# Designing a minibinder for a cupin type-2 domain-containing protein

The target is a cupin type-2 domain-containing protein from Pezizomycotina, possibly just one domain of it.

Target sequence: MTRSITTHDANGTAGSVCRIVDIGPDVTSAMHRTFSIDYGVVLEGEVELILDSEETRRLKRGDMAIQRGTNHAWRNVTRTVDENGQRAGWARMLYVLLPILPLQLEGGERLTESVDGMGVARST

Starting binder sequence: DREEEMVEESYTERDYRRNGRHIPVKERRLRLGDFLIRIVEKETVWEQNGRPAPIRELELSVERLN

In silico complex, binder last:
């Protein structure tokens, strides 16, 4: 459940999320959709990004994926094994989730004005 | 990290046989001026192929209070 928390889980109040996620050996996360712009960077290990289209993208340490509202899953494909030949390597991801503001045809200018008005918005 | 602290720990349990469980380990909330900072450390244990499938998360989120 908490994995599906988007940047607006506080009743639409915009916020950002910084998350470090350790994915266990040979684990695939549940397929899910976020309502955010997600930057995902591999800090350790190796993962596959799995999309609804069955398209997959392998990511190694230092690689980054940028996703905007996609339905996706992450699979830990780190090849480290233990003495019994079982997968034993963890993968570590850094995720930064940024809010997606509501887009309105007219409200686009008003949303832009609100963002430009950082002093007007309670950013202080 | 004990300057001003409202410590709230929460726990959510679901049937592992049908759904993954979200088991937050610890949540702290800190209010700094107009900002609410949430720090959540949790482990979610799913089931895959009859085995536990752990995912550990450390999450920091910042929310502006009105």
């Amino acid at each position: 459940m908490t994995r599906s928390i988007t940047t607006h889980d506080a009743n639409g109040t915009a916020g950002s999320v910084c998350r470090i996620v350790d994915i266990g050996p040979d684990v695939t996360s549940a397929m899910h959709r976020t309502f955010s712009i997600d930057y995902g960077v591999v800090l350790e290990g190796e993962v596959e990004l799995i999309l609804d289209s069955e398209e997959t993208r392998r990511l190694k340490r230092g690689d980054m994926a940028i996703q905007r509202g996609t339905n996706h899953a992450w699979r830990n494909v780190t090849r480290t094994v233990d003495e019994n030949g079982q997968r034993a390597g963890w993968a570590r991801m850094l995720y930064v989730l940024l809010p997606i503001l509501p887009l309105q045809l007219e409200g686009g200018e008003r949303l832009t004005e609100s963002v430009d008005g950082m002093g007007v918005a309670r950013s202080t | 990290d004990r300057e001003e602290e409202m410590v709230e720990e929460s726990y959510t349990e679901r049937d592992y046989r049908r759904n993954g469980r979200h088991i937050p380990v610890k949540e702290r909330r800190l209010r700094l001026g107009d900002f609410l900072i949430r720090i959540v450390e949790k482990e979610t244990v799913w089931e895959q192929n009859g085995r536990p499938a752990p995912i550990r998360e450390l999450e920091l989120s910042v929310e502006r209070l009105n």

Every structure and every change in binding described here is a computational prediction, and none was observed in an experiment.

## Binder strands 1, 3 and 4

What happens when binder Ile55 goes to Ala and Glu63 to Lys? Both sit on strand 4 and have no known partners, since the starting binder cannot be placed reliably on the target. The predicted effect is negative. This mutant has no dependable placement either, so contacts cannot explain the result. The starting binder remains the parent sequence, the best design so far and the basis for the next comparison.

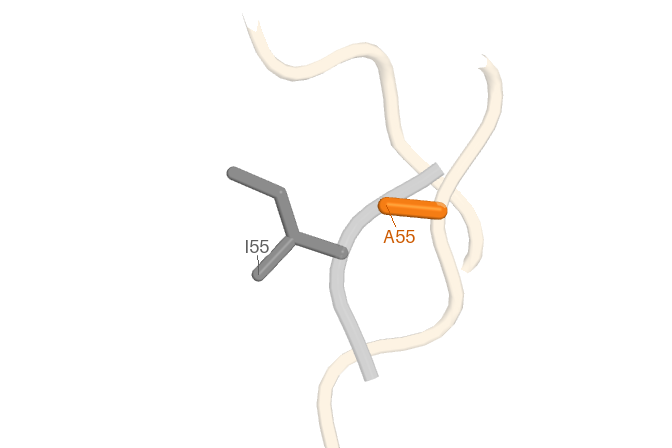
Ile55 to Ala, with the old binder laid onto the new pose; old side chains are gray, new ones orange and target residues blue, though none is near enough to draw here. In every panel, a dashed line is a polar contact in that particular model; a bond that most other predictions lack is treated as absent in the text.

How does the binder fare with Gln48 to Glu on strand 3 and Leu60 to Phe on strand 4? Neither old residue has a defined target contact. The pair is disfavored by the calculation and dropped. With an added negative charge and an aromatic ring, the binder's position is still uncertain.

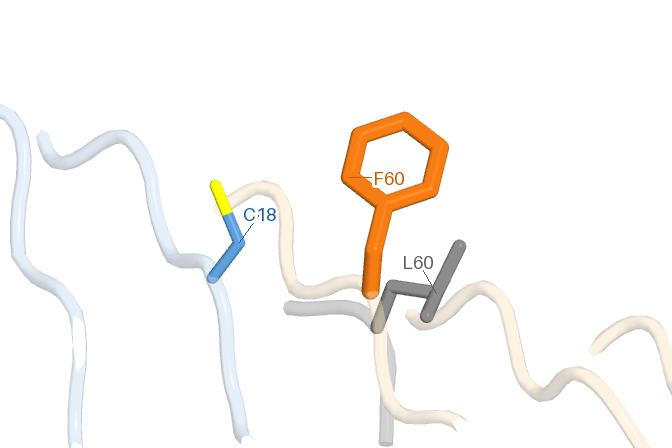
Leu60 to Phe, shown with target Cys18.

What about Arg14 to Asn on strand 1, together with Ile55 to Thr? Again, the old residues have no established partners. The modelled interaction gets weaker, and the parent sequence stays. No reliable complex emerges to show why.

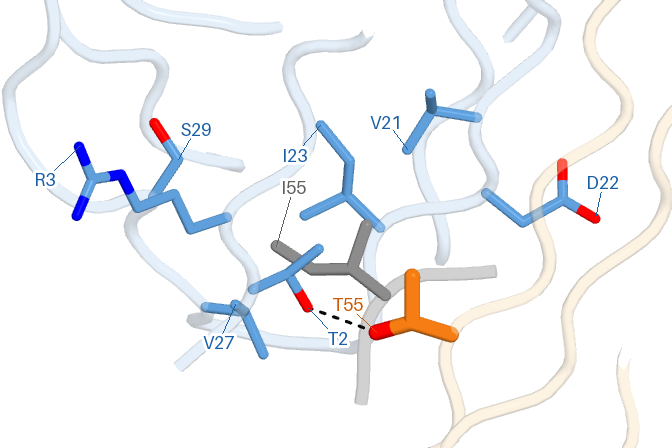
Ile55 to Thr, with target residues including Val21, Ile23, Val27 and Ser29.

What follows from Lys42 to Gln on strand 3 and Leu58 to Arg on strand 4? These residues also start without identifiable contacts. The predicted effect is positive, and both edits enter the parent sequence.

The binder now has a credible position, with strand 4 running alongside a target strand. The backbone of Arg58 hydrogen-bonds to that of target Ile20, while Gln42 only grazes target Arg3. Leucine could make the same backbone bond, so any benefit of arginine is probably indirect, and neither edit can be credited alone.

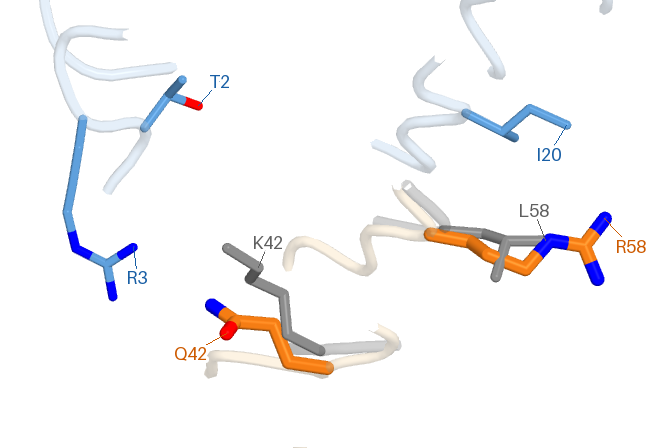
Leu58 to Arg and Lys42 to Gln, with target Thr2, Arg3 and Ile20.

## Along the paired strands

What do Glu59 to Val and Glu63 to Asn do on strand 4? Glu59 lies against target Val17 and Arg19 and forms a salt bridge with the latter, while Glu63 brushes target Thr13. The predicted effect is neutral, and neither edit is kept.

Val59 still touches target Arg19, binder Glu57 takes over the salt bridge, and Asn63 hydrogen-bonds to the backbone of target Thr13. Binder Pro54 and Ile55 lose their packing against target Gly24 and Met1, respectively. The gains and losses may simply cancel.

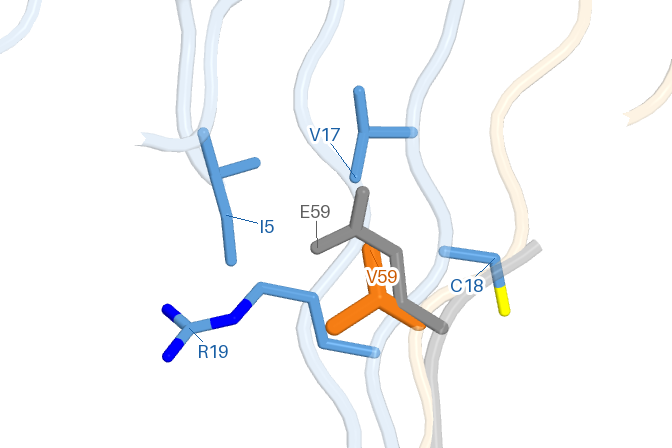
Glu59 to Val, with target Ile5, Val17, Cys18 and Arg19.

How does strand 4 respond to Arg56 to Ile and Arg64 to Lys? Arg56 pairs backbones with target Asp22, forms a salt bridge with it, and rests against both it and target Trp90. Arg64 has no lasting contact. The modelled interaction gets weaker, so the mutant is set aside.

The binder can no longer be placed with confidence. Position 56 is the likelier cause, since isoleucine lacks both the charge to meet an aspartate and arginine's long reach across a tryptophan ring.

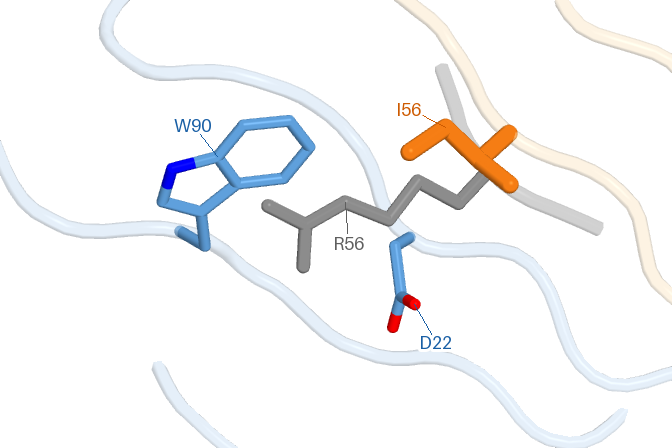
Arg56 to Ile, with target Asp22 and Trp90.

What is the effect of Ala53 to Val with Leu60 to Lys, both on strand 4? Ala53 sits against target Val27, and Leu60 pairs backbones with target Cys18. The calculation strongly disfavors this mutant, and the parent sequence stands.

The binding arrangement becomes uncertain. Valine may crowd a space suited to alanine, or a charge at 60 may unsettle the strand, but the two possibilities cannot be separated.

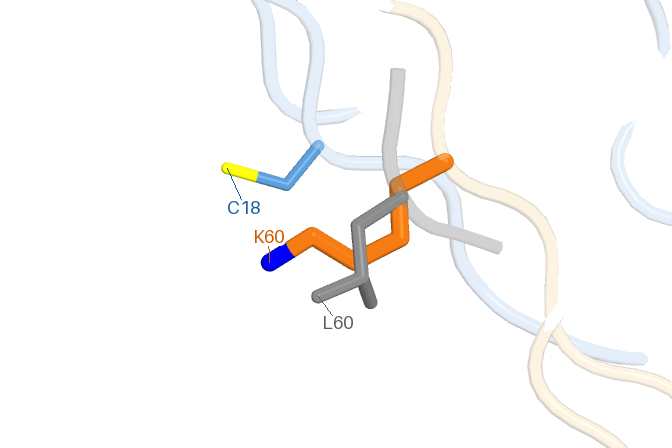
Leu60 to Lys, with the mutant laid onto the earlier design's pose and target Cys18 drawn.

What comes of Ile55 to Leu and Glu59 to Gln? Ile55 nestles against target Met1, Val27 and Ser29, and Glu59 contacts target Val17 and pairs with the charge of Arg19. The predicted effect is negative, and both edits are discarded.

No reliable placement survives. Glutamine gives up the salt bridge, but so did valine in an earlier mutant that held its ground. That casts some suspicion on Leu55, which lacks the branching close to the backbone that suits isoleucine to a strand.

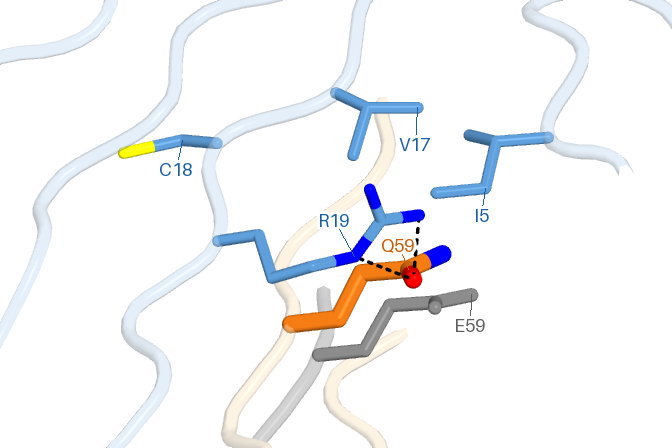
Glu59 to Gln, with target Ile5, Val17, Cys18 and Arg19.

Where do Gln48 to Ala and Glu57 to Gln lead? Gln48 reaches from strand 3 to hydrogen-bond with the backbone of target Thr28, and Glu57 on strand 4 leans on target Val21. The modelled interaction weakens, leaving the parent sequence as it was.

The complex is again poorly defined. Alanine has no side-chain group to make the hydrogen bond, a plausible cost, although the edit at 57 may contribute.

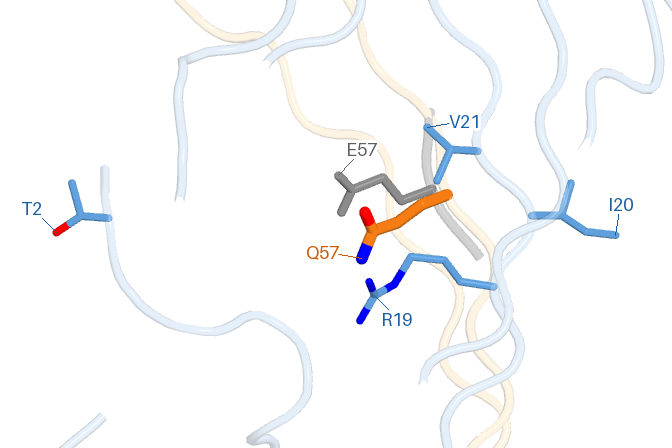
Glu57 to Gln, with target Thr2, Arg19, Ile20 and Val21.

How do Trp46 to Leu and Leu60 to Val compare with the parent sequence? Trp46 on strand 3 touches target Met1, and Leu60 has its backbone link to target Cys18. The calculation has no real preference, so neither is adopted.

Leu46 makes no persistent contact, suggesting that the touch on target Met1 is worth little. Val60 keeps the backbone link, as might be expected of a hydrophobic residue well suited to strands.

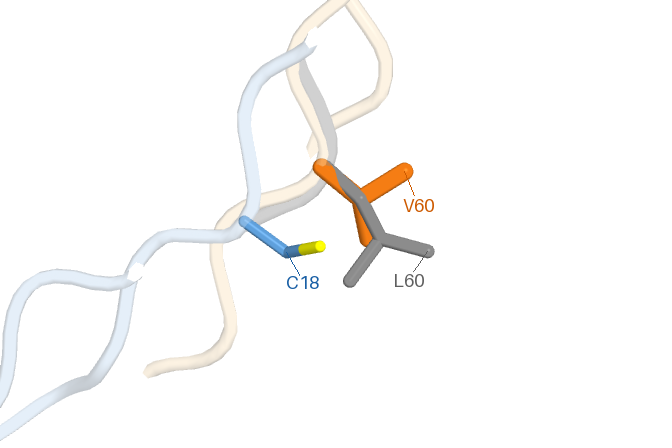
Leu60 to Val, shown with target Cys18.

What happens with Gln48 to Gly and Arg58 to Gln? The old residues hydrogen-bond to the backbones of target Thr28 and Ile20, respectively. The predicted effect is strongly negative, and the mutant is dropped.

The binder loses its defined position. Glycine removes the side chain at 48 and may loosen strand 3, while the other edit removes the arginine that arrived when the binder first settled. Either could be responsible.

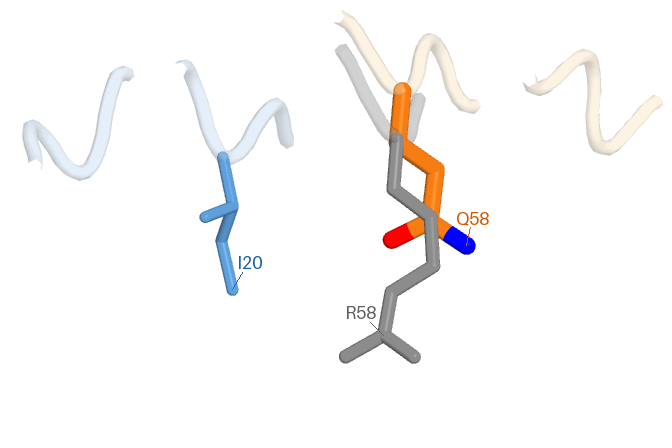
Arg58 to Gln, with the mutant laid onto the earlier design's pose and target Ile20 drawn.

What about Glu57 to Ile with Glu63 to Arg? Glu57 rests on target Val21, and Glu63 makes only glancing contact with target Thr13. The modelled interaction gets stronger, and both edits are carried forward.

Ile57 covers target Arg19 as well as Val21, while Arg63 skims target Ala14 and Gly15. The gain comes even though binder Ile55 leaves target Met1 and binder Arg58 now sits near the like charge of target Arg92. Isoleucine probably suits the nonpolar surface formed by the valine and the arginine's stem, which glutamate and glutamine match less well, though Arg63 may share the credit.

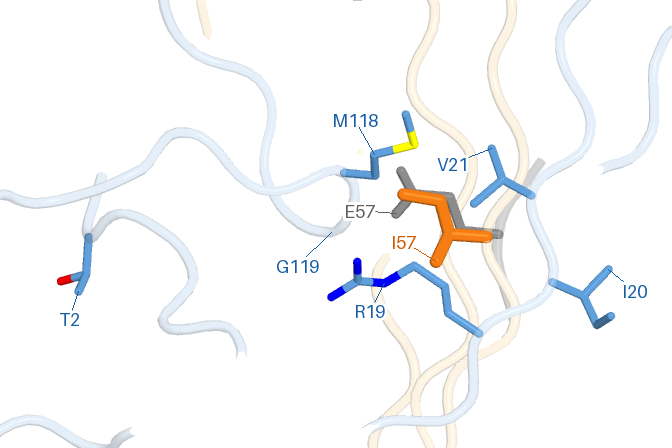
Glu57 to Ile, with target residues including Arg19, Ile20 and Val21.

## The interface margins and the binder's other strands

Do Val25 to Arg on strand 2 and Ile39 to Val on strand 3 make a difference? Neither old residue stays in contact with the target. The predicted effect is negligible, and the edits are not kept. The new residues also stay clear of the target, which probably explains the result, although binder Gln48 now rests against target Thr28.

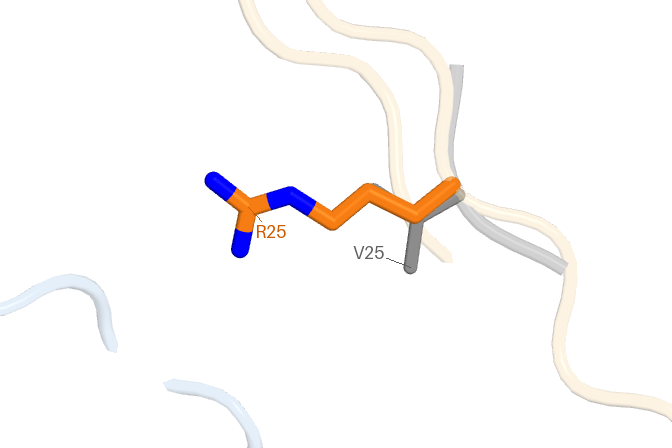
Val25 to Arg, with no target residue near enough to draw.

How does the binder take Gln48 to Arg and Arg63 to Asn? Gln48 hydrogen-bonds to the backbone of target Thr28, and Arg63 lightly touches target Ala14 and Gly15. This mutant is disfavored by the calculation, so both old residues stay.

Arg48 switches to target Asp26, with a backbone hydrogen bond and a salt bridge, and Asn63 bonds to the backbone of target Thr13. These attractive-looking contacts do not explain the decline. Still, every mutant replacing Gln48 has fared worse, hinting that glutamine fits particularly well, though each also carried another edit.

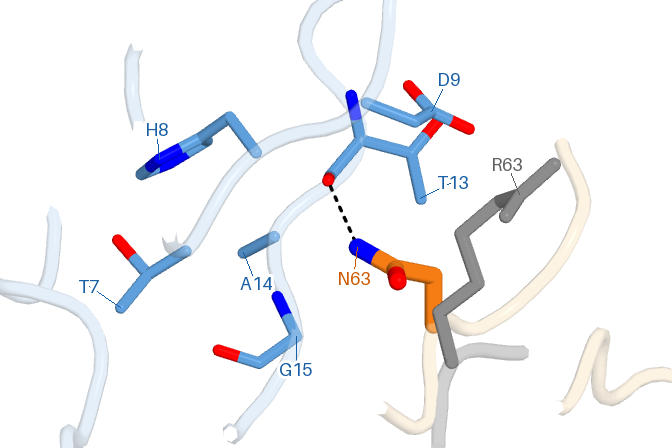
Arg63 to Asn, with target residues including Asp9, Thr13, Ala14 and Gly15.

What do Met6 to Leu in a binder loop and Arg64 to Pro near the end of strand 4 bring? Neither old residue has a consistent target partner. The modelled interaction is essentially unchanged, and the parent sequence is retained. Leu6 stays out of the interface, while Pro64 settles against target Thr13. Proline often disrupts strands, but may be tolerated here because it lies beyond the paired stretch.

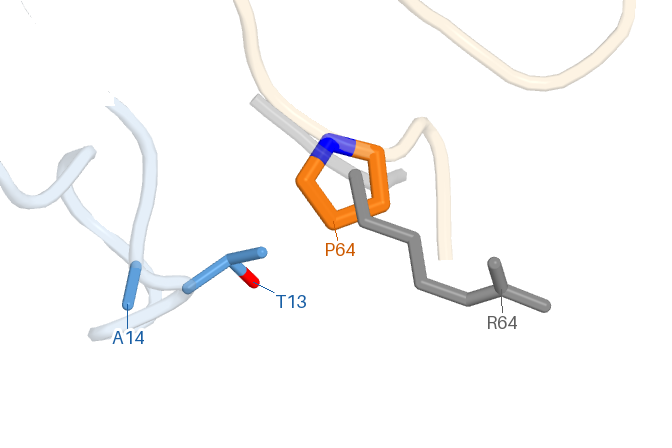
Arg64 to Pro, with target Thr13 and Ala14.

What happens when Val25 to Arg is combined with Pro54 to Val? Val25 has no regular contact, whereas Pro54 on strand 4 pairs backbones with target Gly24 and lies against Gly24 and Trp90. The calculation strongly favors this mutant, which becomes the parent sequence.

Val54 keeps the backbone bond and the contact with target Trp90, but no longer presses against Gly24. Nearby, binder Trp46 meets target Val27, binder Arg51 forms a salt bridge with target Asp26, and binder Ile55 reaches target Ile23. Arg25 remains out of contact and brought no gain in its earlier pairing, so Val54 is the likelier source. Valine may let the strand extend more regularly than proline does, bringing its neighbors into place.

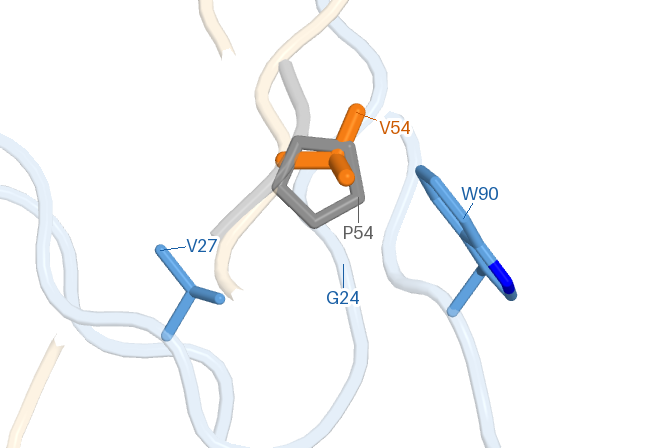
Pro54 to Val, with target Gly24, Val27 and Trp90.

What is the effect of Ser61 to Asp on strand 4 and Asn66 to Ser at the binder's tail? Ser61 lies against target Val17, and Asn66 just brushes target Thr13. The predicted effect is neutral, and neither edit is adopted. Asp61 keeps the contact with target Val17, Ser66 has no lasting partner, and binder Arg63 loses a contact with target Asp9. These peripheral contacts appear to matter little.

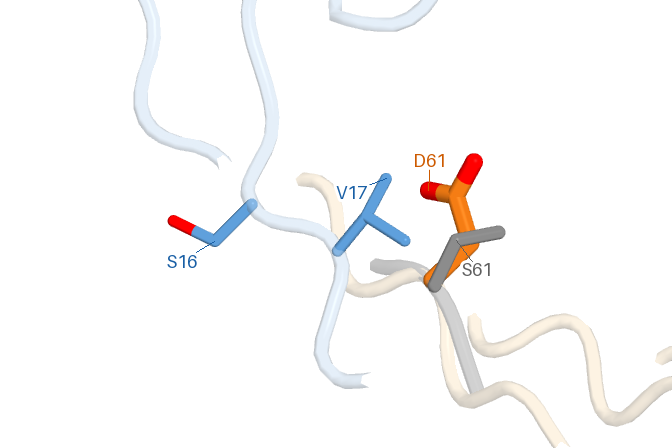
Ser61 to Asp, with target Ser16 and Val17.

## The whole interface

The best design carries Val25 to Arg, Lys42 to Gln, Pro54 to Val, Glu57 to Ile, Leu58 to Arg and Glu63 to Arg. The calculation favors it far above the starting binder and gives it a well-defined interface.

Final binder sequence: DREEEMVEESYTERDYRRNGRHIPRKERRLRLGDFLIRIVEQETVWEQNGRPAVIRIRELSVRRLN

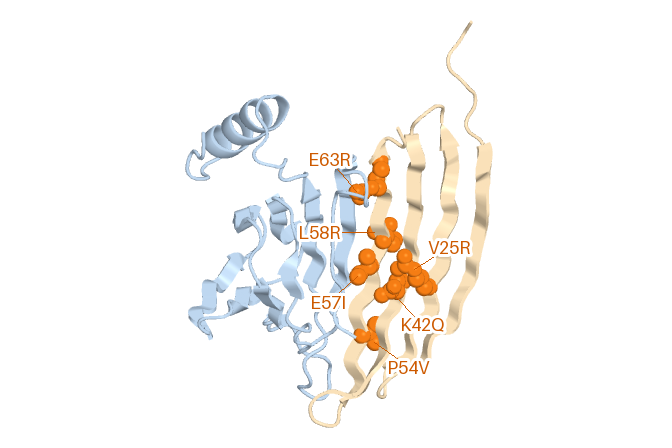
The final complex, with the target pale blue, the binder pale orange and side chains that differ from the start as orange spheres.

The predictions favor a binder that lays a strand along the target's Ser16 to Gly24 stretch. Binder positions 54, 56, 58, 60 and 62 pair backbones with target Gly24, Asp22, Ile20, Cys18 and Ser16, respectively. Branched hydrophobic side chains suit much of this strand: Val54 against target Trp90, Ile55 against target Ile23, Val27 and Ser29, Ile57 over target Arg19 and Val21, and leucine or valine at 60.

Around that core, the predictions favor a small binder Ala53 beside target Val27, Gln48 reaching the backbone of target Thr28, Arg56 along target Trp90, and Arg58 despite the nearby target Arg92. Binder Arg51 and Glu59 complement target Asp26 and Arg19, although the Glu59 salt bridge appears replaceable.

The predictions argue against proline at 54, lysine at 60, and replacing Gln48, Ile55, Arg56 or Arg58, with the caution that all these readings come from paired edits. They give little reason to chase extra contacts around target Thr13, where new hydrogen bonds and packing came with no overall gain.